Our target is the thiamine biosynthesis protein ThiS from Saprospira grandis, or possibly one domain of it: MLQDSHTYAIKEPPKLLSSMPNAIQIFLNGQAMSCPQNYSLFQLLQQLKKENEGGLALALNQEVIPKALWANTFLKNQDQVLLITATQGG

And here is the minibinder we start from: SPQEEAMNKPLSPKTARQVANTILKIFKYFMREDGVDKDPEVIKIYEKLRKELIKYLKSGKPVTLAKLIKIYNKYYKKAEKRVKKLQ

In silico complex, binder last:
């Protein structure tokens, strides 16, 4: 069944165990997304197809992460990622 | 897209200040990487960025990530032009 946003019951049924036990949630520019456990910032950029884009800035939880550290900086559940690109903007 | 929608959502005052401060750290980081963080013109550009961010935070208008980044990009482009002149 889809999202249970239309349930009539006050009491919710017991939650099933997650079908993605190795996934974490992060926030990329305020948008929640799932990613694997032990994902690095570099792997996140690869997923976004931005690993070779120039002019990128990454901050993790309000701290700037230099490009040299992206491959060795690992995401944790609920991490806040700010990604700024020089080509974004109006 | 969900990313564009998130970038245009109003931020809480606390989050808006945190993002603005992070943007200033990012600007300083890149200017230091370029070796121009002590250049008087780059310092003036940084101060103009800081002032515009503060003005926007205090404007009473909804503060969004899209606008904060737009402000950052305006001053980052000015700094890039200065770096090229110093080559």
């Amino acid at each position: 069944m889809l999202q249970d946003s239309h349930t009539y019951a006050i009491k919710e049924p017991p939650k099933l165990l997650s079908s993605m036990p190795n996934a974490i949630q992060i926030f990329l520019n305020g948008q929640a997304m799932s990613c694997p456990q032990n994902y690095s910032l570099f792997q996140l950029l690869q997923q976004l197809k931005k690993e070779n884009e120039g002019g990128l800035a990454l901050a993790l939880n309000q701290e700037v992460i230099p490009k040299a550290l992206w491959a060795n900086t690992f995401l944790k559940n609920q991490d806040q990622v700010l990604l700024i690109t020089a080509t974004q903007g109006g | 897209s969900p990313q564009e929608e998130a970038m245009n959502k109003p931020l809480s005052p606390k989050t808006a200040r945190q993002v603005a401060n992070t943007i200033l750290k990012i600007f300083k980081y890149f200017m230091r990487e370029d070796g121009v963080d002590k250049d008087p013109e780059v310092i003036k550009i940084y101060e103009k960025l800081r002032k515009e961010l503060i003005k926007y935070l205090k404007s009473g208008k909804p503060v969004t990530l899209a606008k904060l980044i737009k402000i950052y990009n305006k001053y980052y482009k000015k700094a890039e032009k200065r770096v090229k002149k110093l080559q």

The site combines the target's strand residues, including A57, L82 and I84, with nearby loops around N29, Q62 and Q88. Binder helix 2 lies against target A57, Q62, V64, P66, L82 and I84. Helix 4 meets target N29, L82, I84 and Q88, and helix 1 touches target Q31.

All the structures and outcomes here are model predictions, untested by experiment. We compare each mutant with the working design, the best one so far.

## Mutant I69L

We begin in binder helix 4, where I69 rests against target I84. Introduced into the binder, I69L gives a lower predicted affinity. Leucine still touches target I84, and binder K77 picks up target G89. The contacts don't explain the loss, though isoleucine's branching may fit better. We keep I69.

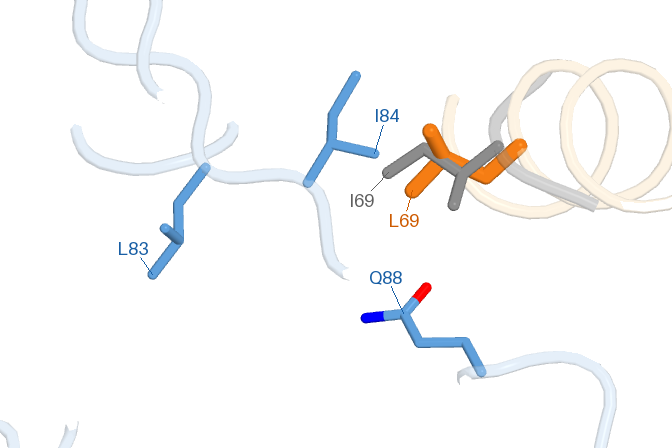
I69L near target L83, I84 and Q88, with the old side chain gray, the new one orange and target residues blue. Each close-up shows one of several predicted models, with close polar atoms joined by dashes; the text follows the consensus of the predictions, so the two can differ.

## Mutant Q3R+K77P

Binder Q3, in helix 1, grazes target Q31, while K77, in helix 4, has no lasting partner. With Q3R+K77P, the binder is predicted to bind more weakly than the working design. R3 brushes target L28, Q31 and L48, and P77 brushes target T87 and G89. Such faint contacts can't tell us which replacement is responsible. We keep neither.

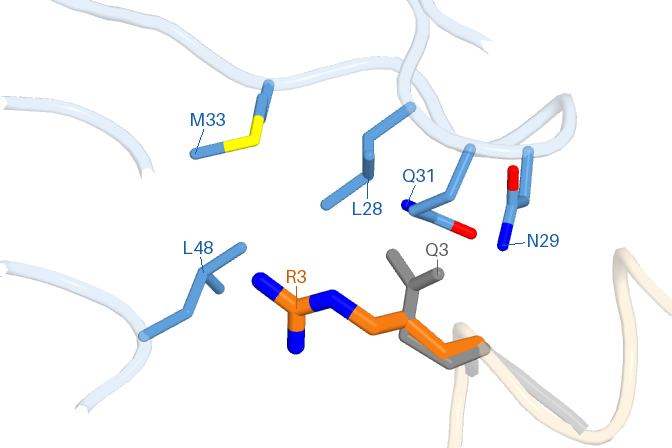
Q3R with target L28, N29, Q31, M33 and L48.

## Mutant Y29F

In binder helix 2, Y29 lies against target V64 and P66. Y29F is expected to leave binding about as it is. Phenylalanine keeps both nonpolar partners, which suggests that the ring does the work and the hydroxyl is dispensable. With nothing gained, tyrosine stays.

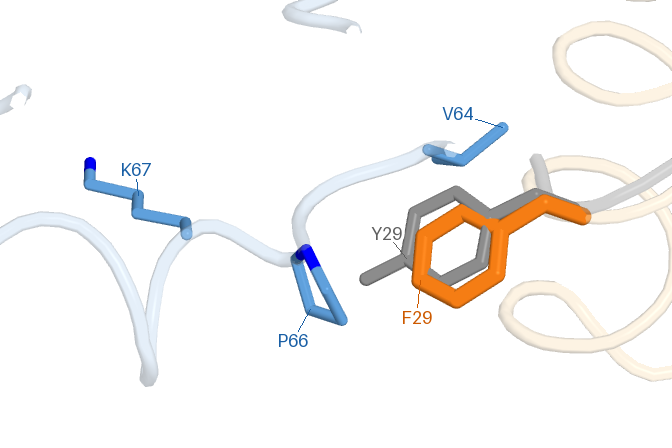
Y29F beside target V64, P66 and K67.

## Mutant N73H

Binder N73, in helix 4, hydrogen-bonds to the backbone of target Q88. The modelled consequence of N73H for complex formation is a gain. Histidine hydrogen-bonds to both the backbone and side chain of target T85, and leans on target T87 and Q88. Binder F30 also gains target A86, and binder Y76 gains target T87. A ring that can both hydrogen-bond and pack plausibly suits this threonine-rich stretch. N73H enters the working design.

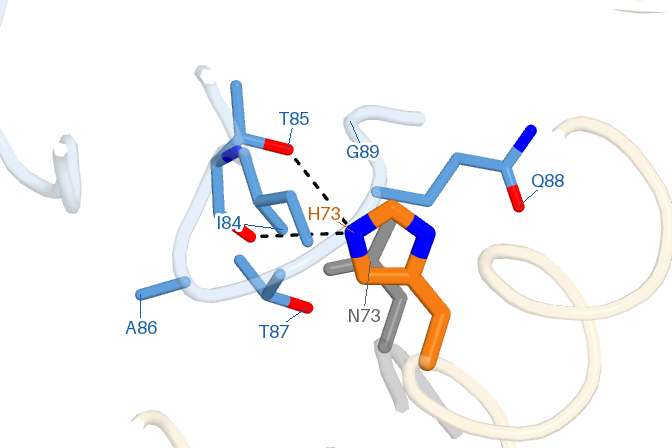
N73H along target residues I84 through G89.

## Mutant K44E

Next, K44E reverses a charge in binder helix 3, where the lysine makes no regular contact with the target. In silico, it looks like a wash. Glutamate finds no partner either, so the position is probably too remote to matter. We stay with K44.

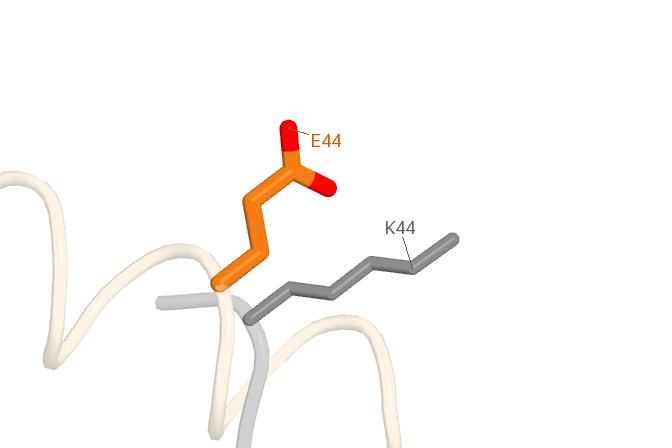
K44E, with no target residue close enough to draw.

## Mutant V19A+I69R

Binder V19, in helix 2, just reaches target L82, and I69 sits on target I84. Together, V19A+I69R give a severely compromised predicted affinity. A19 loses its contact and R69 only skims target I84. Binder H73 loses its side-chain hydrogen bond to target T85, and binder Y76 leaves target T87. A charge against a hydrophobic strand is a likely problem, but we can't separate it from the smaller side chain at 19. Both are dropped.

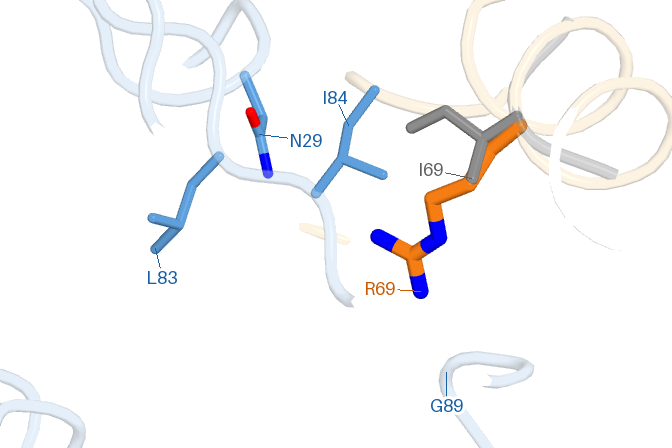
I69R near target N29, L83, I84 and G89, with the old binder laid onto the new pose.

## Mutant V19Q

We stay with binder V19 and its light touch on target L82. The V19Q mutant is computed to bind more strongly than the working design. Glutamine itself still only grazes target L82, but binder Q3 now packs against target Q31, binder I23 against target I84, and binder I26 against target L82. The benefit may be indirect, through how the helices settle. We carry V19Q forward.

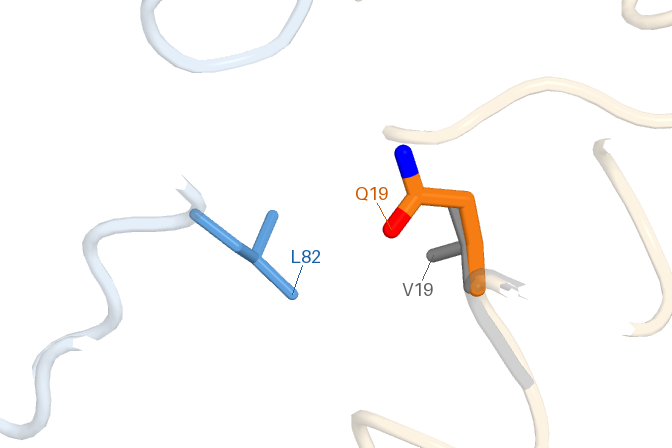
V19Q beside target L82.

## Mutant F30W+L65M

Binder F30, in helix 2, covers target G55, L56, A57, T85 and A86, while L65, in helix 4, meets target N29 and L82. F30W+L65M is expected to weaken binding. W30 holds no stable contact, and M65 only brushes the leucine's partners. Binder M7 gains target N29, but binder A6 loses target G30 and binder H73 loses target T87. Tryptophan may be too bulky, methionine too flexible, or both. We keep the originals.

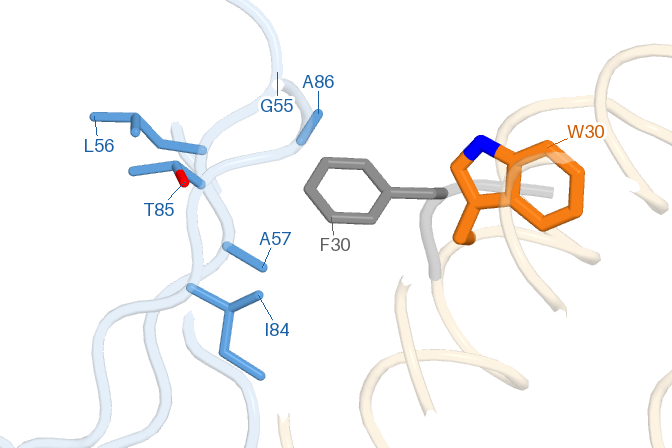
F30W with target G55, L56, A57, I84, T85 and A86.

## Mutant S1N

Binder S1 sits in the loop at the chain's tip, with no steady partner on the target. For S1N, the model finds essentially no difference in complex formation. Asparagine is equally unengaged, and binder I26 slips off target L82 at no apparent cost. Serine stays.

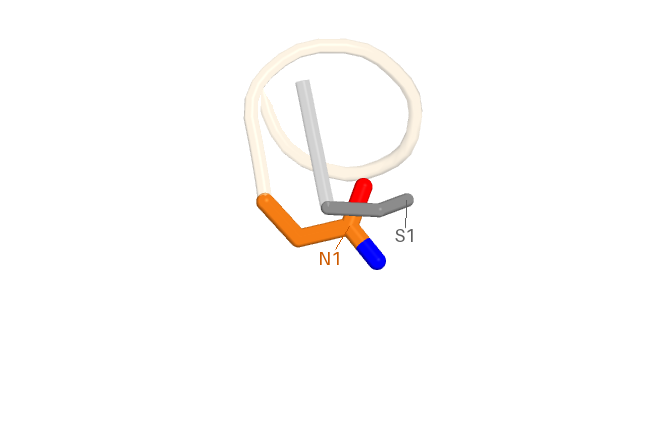
S1N, with no target residue near enough to show.

## Mutant K14E

K14E reverses the charge of a lysine in binder helix 2 that has no persistent target contact. Computationally, this comes out about even. E14 also has no partner. Binder I23 loses target I84 and binder I26 loses target L82, so those contacts, which arrived with V19Q, may not explain its benefit. We retain K14.

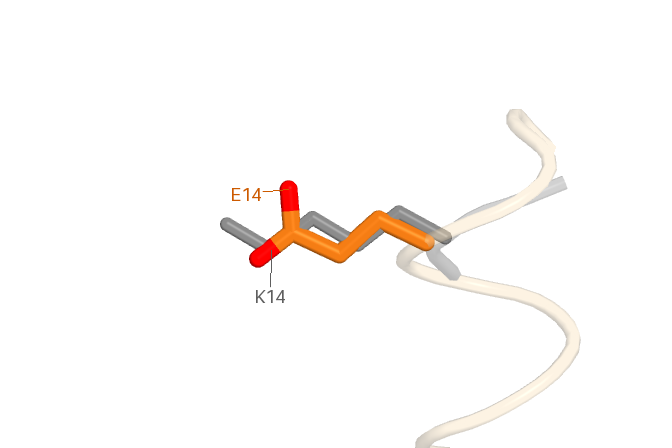
K14E, with no target residue within drawing range.

## Mutant T22Y+Y29A

In binder helix 2, T22 nestles against target Q62 and L82, and Y29 now spans target A57, V64 and P66. With T22Y+Y29A, predicted affinity falls sharply. The model can no longer place the binder with confidence, so we have no new contacts to interpret. Crowding at 22 and removing the ring at 29 are both plausible causes. Neither replacement is kept.

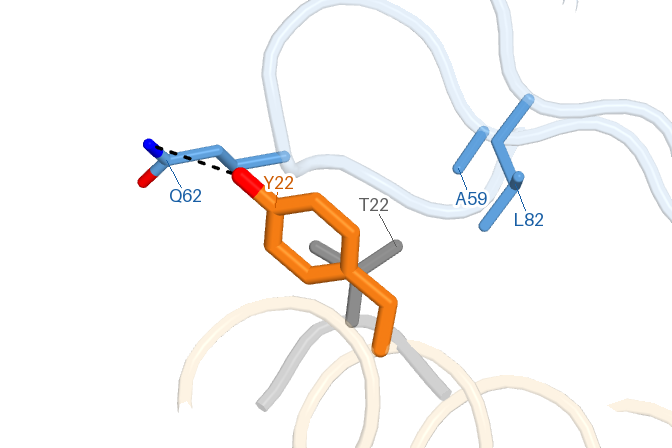
T22Y near target A59, Q62 and L82.

## Mutant K28L+K77P

Neither binder K28, in helix 2, nor K77, in helix 4, touches the target consistently. The K28L+K77P mutant is predicted to bind more tightly than the working design. L28 has no partner, and P77 just brushes target Q88. Elsewhere, binder F30 trades target G55 for T87, binder Y72 gains target A86, and binder E80 gains target Q88, while binder I23 and I26 lose target I84 and L82, respectively.

Proline often bends a helix and might angle this one toward the target's loop. But K77P also appeared in a weaker mutant, alongside Q3R, so we can't credit it alone. Both replacements go forward.

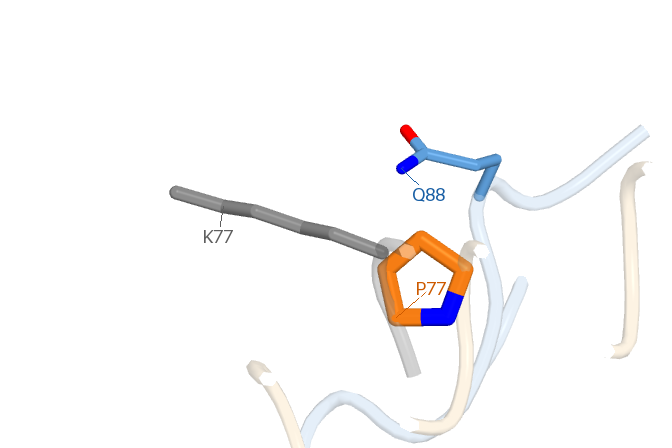
K77P beside target Q88.

## Mutant P77I

Now binder P77, lightly touching target Q88, becomes isoleucine. P77I is expected to reduce binding. I77 makes no lasting contact, and binder F30 swaps target T87 for L56. Binder Y72 loses both its packing on target A86 and a hydrogen bond to that residue's backbone. This supports the idea that proline helps position its neighbors, at least compared with isoleucine. P77 remains.

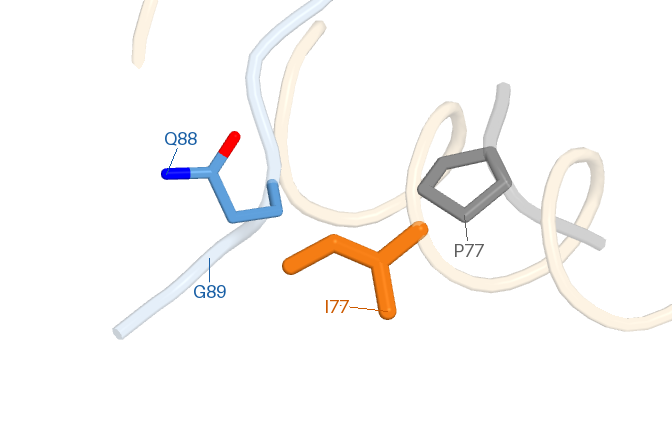
P77I near target Q88 and G89.

## Mutant A6L

In binder helix 1, A6 lies against target G30 and Q31. The computed effect of A6L on complex formation is a large loss. Leucine touches only target Q31, and binder E80 loses target Q88. Glycine allows a close approach to the target's backbone, and a bulky side chain probably prevents it. We keep alanine.

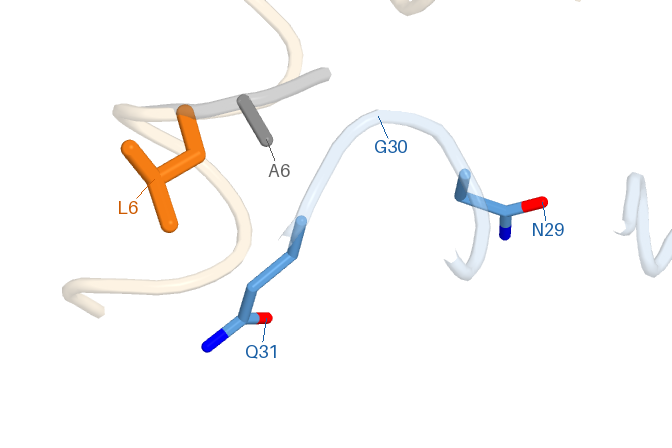
A6L facing target N29, G30 and Q31.

## Mutant I26M

Binder I26, in helix 2, rests on target A57 and I84. In the model, I26M looks like a downgrade. Methionine keeps those partners and adds target L58, A59, V64 and L82, while binder H73 packs against target T87 and Q88. Yet binder F30 loses target T87, and binder Y72 loses its packing and hydrogen bond at target A86. The longer side chain may shift the binder, costing more than its extra contacts return. Isoleucine stays.

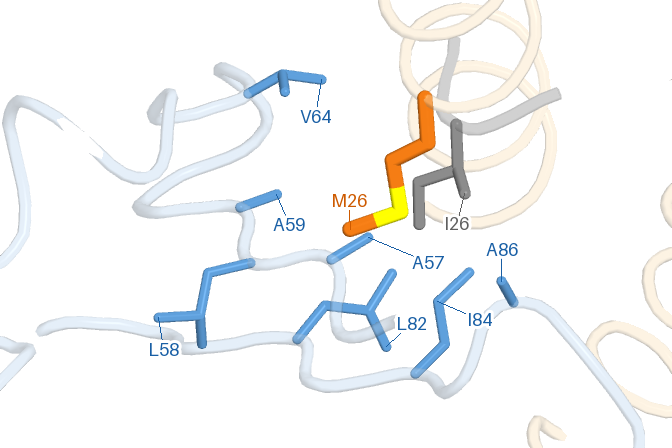
I26M among target A57, L58, A59, V64, L82, I84 and A86.

## Mutant A6S+Y76F

Binder A6 meets target G30 and Q31, and Y76, in helix 4, lies on target A86 and T87. With A6S+Y76F, predicted affinity is roughly conserved. S6 hydrogen-bonds to the backbone of target N29, G30 and Q31 and packs against Q31, while F76 keeps the tyrosine's partners. Serine seems small enough, though its bonds may merely replace bonds to water. The two effects could also cancel. The working design stands.

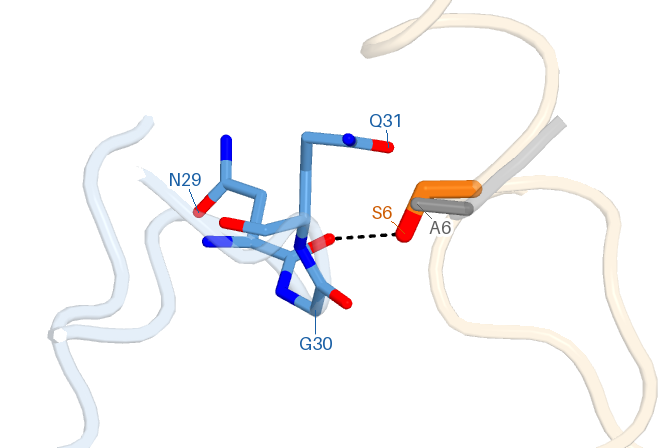
A6S with target N29, G30 and Q31.

## What this target wants

The best design carries V19Q+K28L+N73H+K77P. It has a confidently modelled interface and is predicted to bind far better than the start: SPQEEAMNKPLSPKTARQQANTILKIFLYFMREDGVDKDPEVIKIYEKLRKELIKYLKSGKPVTLAKLIKIYHKYYPKAEKRVKKLQ

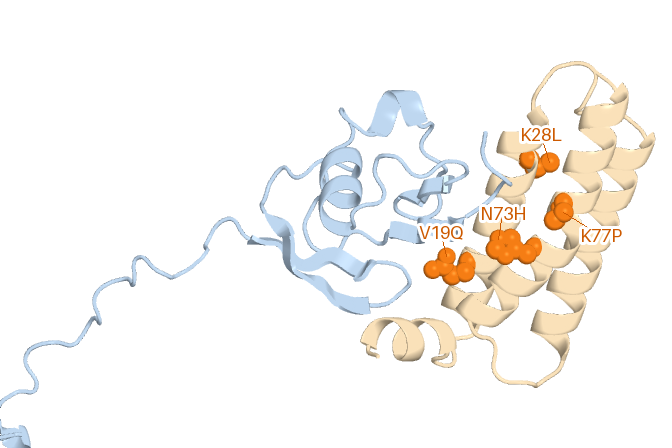
The whole final complex, target pale blue and binder pale orange, with side chains that differ from the start as orange spheres.

The predictions favor a closely fitted hydrophobic center. Binder I26 and I69 pack against target I84, where isoleucine beats methionine and leucine, respectively. Binder T22 and L65 flank target L82. Aromatic rings surround them: tyrosine or phenylalanine at binder 29 over target V64 and P66, and binder F30, Y72 and Y76 around target A86.

At the edges, they favor histidine at binder 73, hydrogen-bonded to target T85, and a small residue at binder 6, facing target G30. Binder K25 bonds to the backbone of target Q62 and forms a salt bridge with target E63. Glutamine at binder 19 and proline at 77, the latter adopted with L28, seem to help indirectly. The replacements at binder 1, 14 and 44 make little difference.

They disfavor bulk at binder 6 and isoleucine at 77. With less certainty, since these came in pairs, they warn against charge at binder 69, larger side chains at 22 and 30, and losing the ring at 29. Throughout, fit appears to matter more than simply adding contacts.